The target is Leucine-rich repeat-containing protein 7, shown here as what may be a single domain: MTTKRKIIGRLVPCRCFRAEEEVISVLDYSHCSLQHVPKEVYSFERSLEELYLDANQIDELPKPLFGCQALRKLSVPDNDLSSLPTTIASLVNLRELDISKNGKHSTCECRA

The starting design was this 65-residue minibinder: QDSLTITESDLRELYEIAKERGAETKEEYRELLRDFFKSPMSDKFLDSLVEVIMAMIERYKKRNQ

Predicted starting complex, target first:
């Protein structure tokens, strides 16, 4: 009796048919200790409408993010952004941008 | 409270203020944004915000024609 089963890969790599396609319009990565915008965000560039990156350690918004033309809300409060890329303006549907609490500290908080 | 949220109504308000003042340069918008947002900002962050806001206002104008 040596039945050995491994569950390998819950997702089928090919998505060429129409059965129950997943439509992602909202992604919430709040409080995920991120240092970079997750690459999976760009897989939904045609459908993503709201992106929440609240309370992470992101220090830049990369150019691929601005290919998400359906985006209408971008929330990146409480991160480490020191400047904003002007490409944000290319998001023609953007109606709400939250960038509160970014670039707030110019000096390192040091503890002995 | 360091709230820096930019909505479509904020863009409308900024656009109207800029029209009243005849603001067209980055320096003029810089002063508008400093007065409009109460959050403290570094000079670099403010400068980048000015460019973003000016471009967003231009988009807002086209959407509302």

No experiment stands behind these structures or binding outcomes; all are computed predictions.

## Step 1: position 2

With D to L at position 2, predicted affinity decreased. In the binder's N-terminal loop, D2 had grazed the target's S100 and K101, whereas leucine grazed only S100. Losing a negative charge near that lysine may explain the drop. The starting sequence remained the working design.

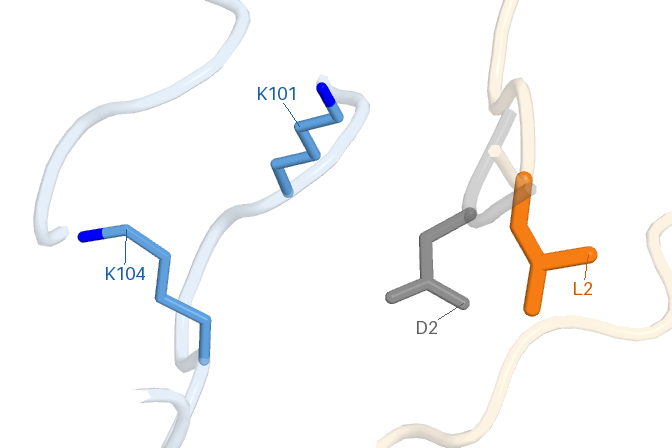
D to L at position 2 near target K101 and K104, with the old side chain gray, the new one orange and target residues blue. Each close-up shows one of several predicted models, with close polar atoms joined by dashes; the text follows the consensus of the predictions, so the two can differ.

## Step 2: positions 6 and 59

The modelled affinity conferred by I to V at position 6 and R to G at position 59 roughly equalled that of the working design. Valine kept the backbone hydrogen bond to target L97 but lost isoleucine's packing there. In the binder's third helix, glycine gave up arginine's contacts with target L91 and V92. New contacts from binder T5 and M56 may have compensated. Neither swap was kept.

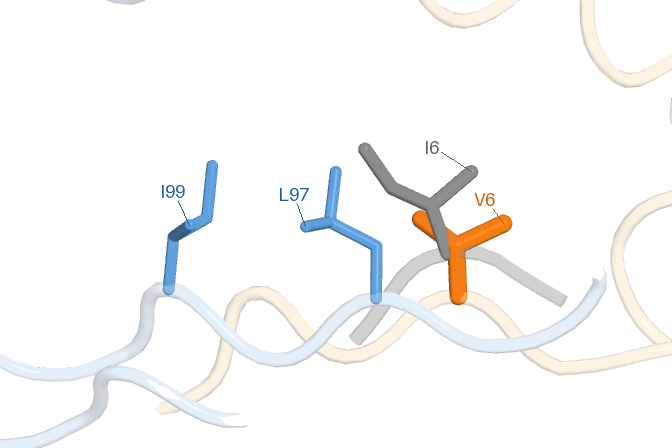
I to V at position 6, with target L97 and I99.

## Step 3: positions 2 and 52

With D to W at position 2 and V to L at position 52, binding was expected to fall sharply. Tryptophan gained contacts with target I99, K101 and N102, and leucine reached L94 as well as I88. However, binder S48, L49 and E51 lost packing against the target, suggesting that the added bulk unsettled the third helix. Both swaps were dropped.

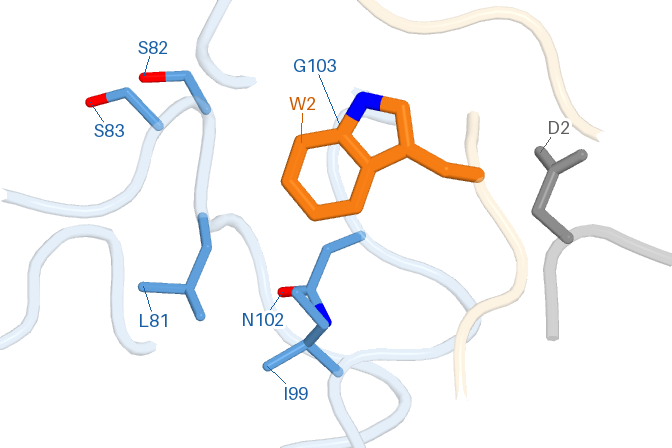
D to W at position 2, the old binder overlaid on the new pose, with target L81, S82, S83, I99, N102 and G103.

## Step 4: position 45

The binder carrying F to Y at position 45 showed a predicted loss of affinity. F45, in the third helix, nestled among target S82, S83, L84, I99 and N102. Tyrosine kept those contacts, touched G103 and hydrogen-bonded to the I99 backbone. That bond perhaps failed to repay the cost of burying a hydroxyl group. Phenylalanine stayed.

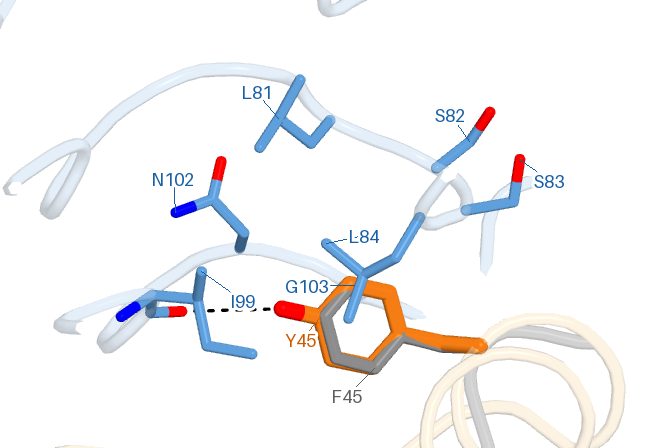
F to Y at position 45, with target L81 to L84, I99, N102 and G103.

## Step 5: position 1

With Q to S at position 1, computed affinity increased. Neither residue held a lasting contact with the target, though binder L4 gained a backbone hydrogen bond to target S100, so any benefit was probably indirect. This variant became the working design.

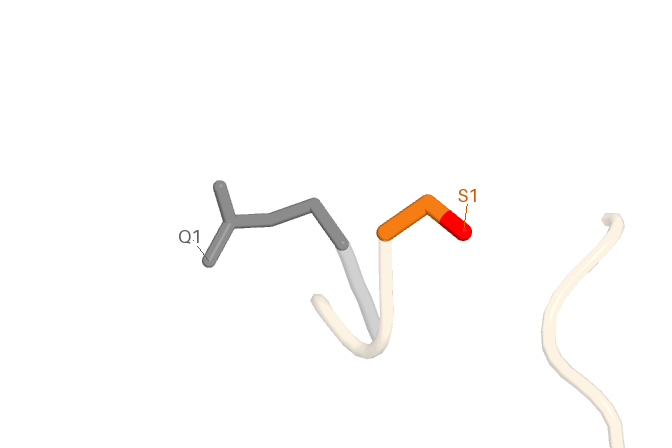
Q to S at position 1, with no target residue close enough to draw.

## Step 6: positions 4 and 63

The predicted affinity conferred by L to Y at position 4 and R to L at position 63 trailed far behind that of the working design. Tyrosine still lay against target I99 and S100 but lost a backbone bond to S100. Leucine forfeited arginine's hydrogen bond to the target's V92 backbone. Either loss could have mattered, and both swaps were discarded.

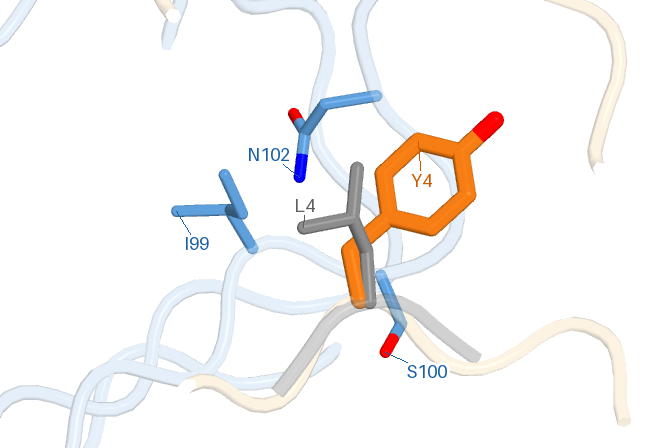
L to Y at position 4, with target I99, S100 and N102.

## Step 7: positions 2 and 49

Once D to I at position 2 and L to F at position 49 were introduced, binding was expected to weaken greatly. Isoleucine replaced aspartate's packing against target K101 with a backbone bond, while phenylalanine touched target I99 instead of L84. Binder E8 and S42 also lost backbone bonds to the target, hinting at a wider disturbance. The working design stood.

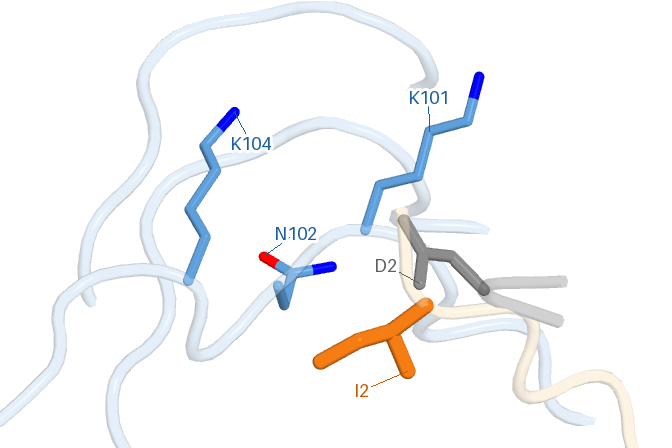
D to I at position 2, with target K101, N102 and K104.

## Step 8: positions 6 and 49

The binder carrying I to F at position 6 and L to V at position 49 showed a large modelled loss of affinity. F6 kept its backbone bond to target L97, but its packing moved to I99, which V49 now touched alongside L84. Reshaping two side chains in one hydrophobic patch may have spoiled the fit. Neither was retained.

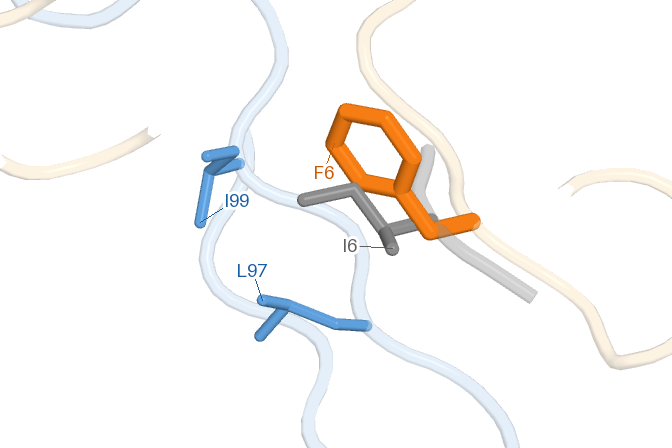
I to F at position 6, with target L97 and I99.

## Step 9: positions 8 and 42

With E to F at position 8 and S to W at position 42, predicted affinity dropped steeply. The original residues had formed backbone bonds with target R95 and G103, respectively. The variant could not be placed reliably on the target, so no new contacts could explain the result. It was set aside.

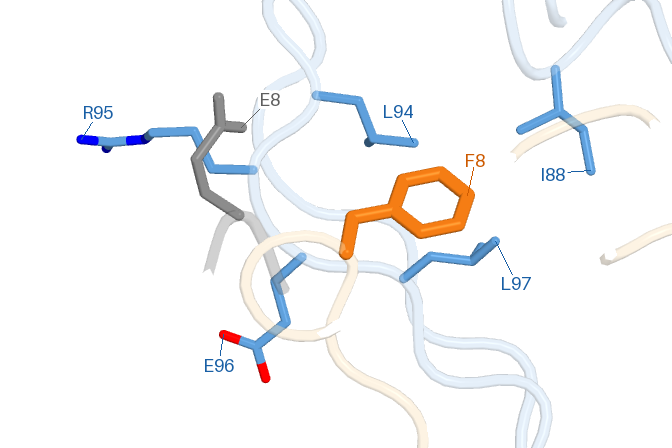
E to F at position 8, overlaid on the earlier pose, with target I88 and L94 to L97.

## Step 10: positions 40 and 59

The computed affinity conferred by P to Q at position 40 and R to W at position 59 trailed that of the working design. Glutamine brushed target H105, and tryptophan preserved arginine's contacts with target A89 and V92. Binder M56 lost its contact with A89, and removing proline may have loosened the binder's loop. Both swaps were dropped.

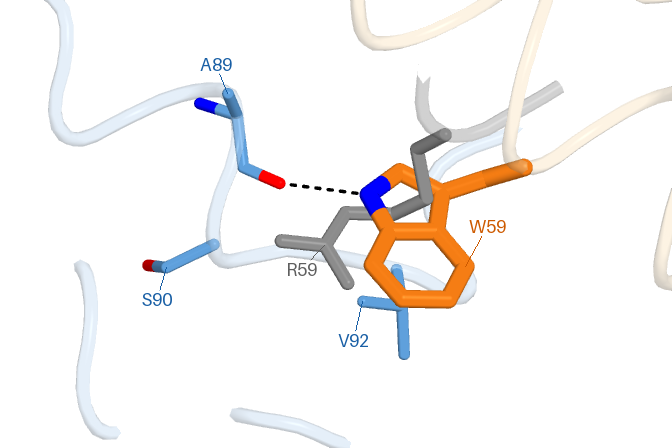
R to W at position 59, with target A89, S90 and V92.

## Step 11: positions 52 and 55

With V to D at position 52 and A to V at position 55, binding was expected to decrease greatly. V55 rested more fully on target A89 than alanine had, and D52 touched T86 as well as I88. Pressing a charge against the hydrophobic I88 was a plausible cost, though the pair was never separated. Neither swap was kept.

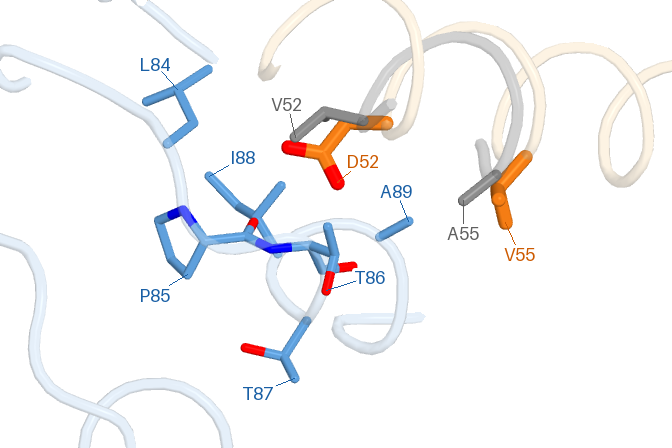
V to D at position 52 and A to V at position 55, with target L84 to A89.

## Step 12: position 59

The binder carrying R to N at position 59 showed essentially no change in predicted affinity. Asparagine still touched target V92 but lost the hydrogen bond to the A89 backbone, while other contacts came and went. Arginine appeared dispensable here, but it stayed.

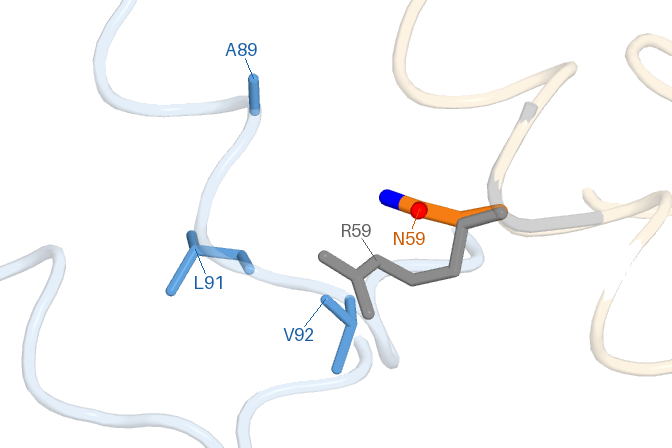
R to N at position 59, the old binder overlaid on the new pose, with target A89, L91 and V92.

## Step 13: positions 4 and 5

With L to I at position 4 and T to I at position 5, modelled affinity increased. I4 kept the backbone bonds to target I99 and S100, though it no longer packed against S100. I5 lay across target E96 and D98, as threonine had. Isoleucine favors an extended backbone and may have steadied this segment along the target's strand. Both swaps entered the working design.

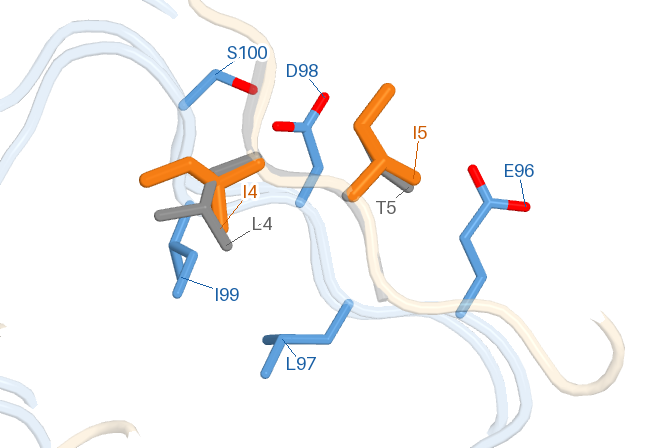
L to I at position 4 and T to I at position 5, with target E96 to S100.

## Step 14: positions 6 and 8

The predicted affinity conferred by I to V at position 6 and E to P at position 8 about matched that of the working design. Valine again lost packing against target L97. Proline, which lacks an amide hydrogen, still touched target R95 but lost the backbone bond to it. Both contacts seemed expendable, but neither swap was adopted.

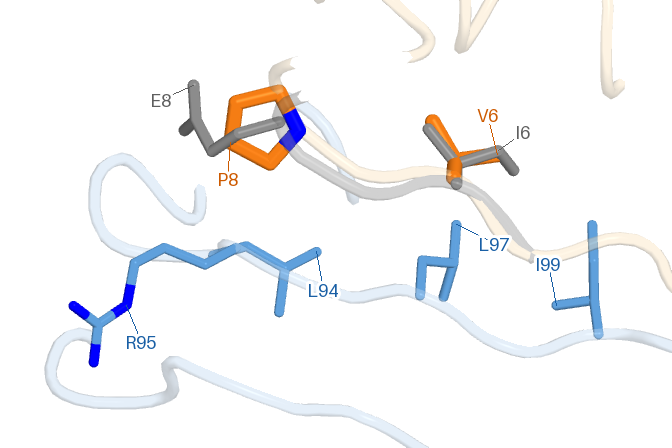
I to V at position 6 and E to P at position 8, with target L94, R95, L97 and I99.

## Step 15: position 49

With L to F at position 49 alone, binding was expected to decrease. The ring kept leucine's contact with target L84 and added I99. It may have fitted the patch less comfortably, but the contacts did not explain the loss. Leucine stayed.

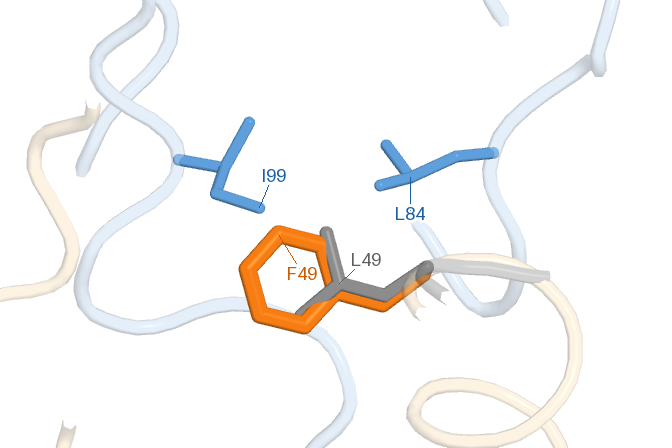
L to F at position 49, with target L84 and I99.

## Step 16: positions 3 and 10

The binder carrying S to P at position 3 and D to V at position 10 showed a predicted gain in affinity. Proline only skimmed target S100, like serine, and position 10, in the first helix, remained clear of the target. Binder S42 gained contact with target H105, while E8 lost its bond to R95. Proline may have stiffened the loop, though neither swap could be credited alone. Both joined the working design.

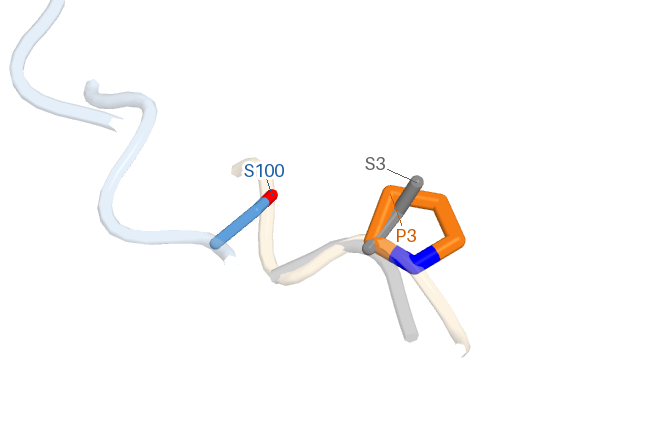
S to P at position 3, with target S100.

## Step 17: positions 49 and 59

With L to F at position 49 and R to N at position 59, computed affinity was roughly maintained. F49 again spanned target L84 and I99. N59 kept the bond to target A89 but lost L91 and V92. Phenylalanine's earlier penalty evidently depended on context, for reasons the contacts left unclear. The working design was unchanged.

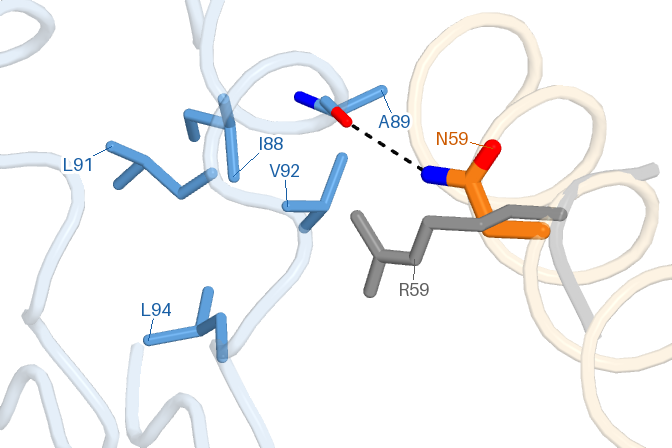
R to N at position 59, with target I88, A89, L91, V92 and L94.

## The resulting design

The best design came from step 16 and carried S1, P3, I4, I5 and V10. It had a confidently modelled interface and was predicted to bind far better than the start.

Its sequence was: SDPIIITESVLRELYEIAKERGAETKEEYRELLRDFFKSPMSDKFLDSLVEVIMAMIERYKKRNQ

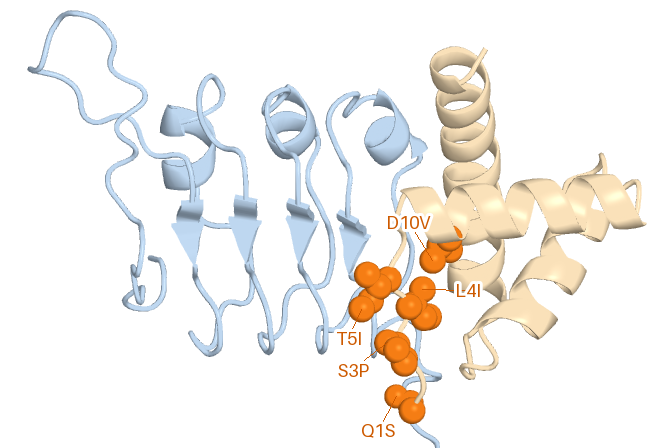
The final complex, with the target pale blue, the binder pale orange and the changed side chains as orange spheres.

## What the target wants

The predictions favor an extended segment at binder positions 4 to 7, backbone-bonded to target L97, I99 and S100. Isoleucine suits positions 4 and 5 together, and position 6 accepts isoleucine or valine. Further gains came from residues with little or no target contact: S1, and P3 paired with V10.

The third helix carries the other half of the interface. The predictions favor phenylalanine at position 45, leucine at 49 against target L84, and valine at 52 against target I88. Binder S48 hydrogen-bonds to the L84 backbone, while E51 and M56 cover target T86 and A89. Position 59 is more forgiving.

The predictions argue against tyrosine at 45 and hydrophobic replacements for D2. They also caution, from paired swaps only, against aromatics at 4, 6, 8 or 42, charge or extra bulk at 52, and removing R63. Extra contacts alone were a poor guide to predicted affinity.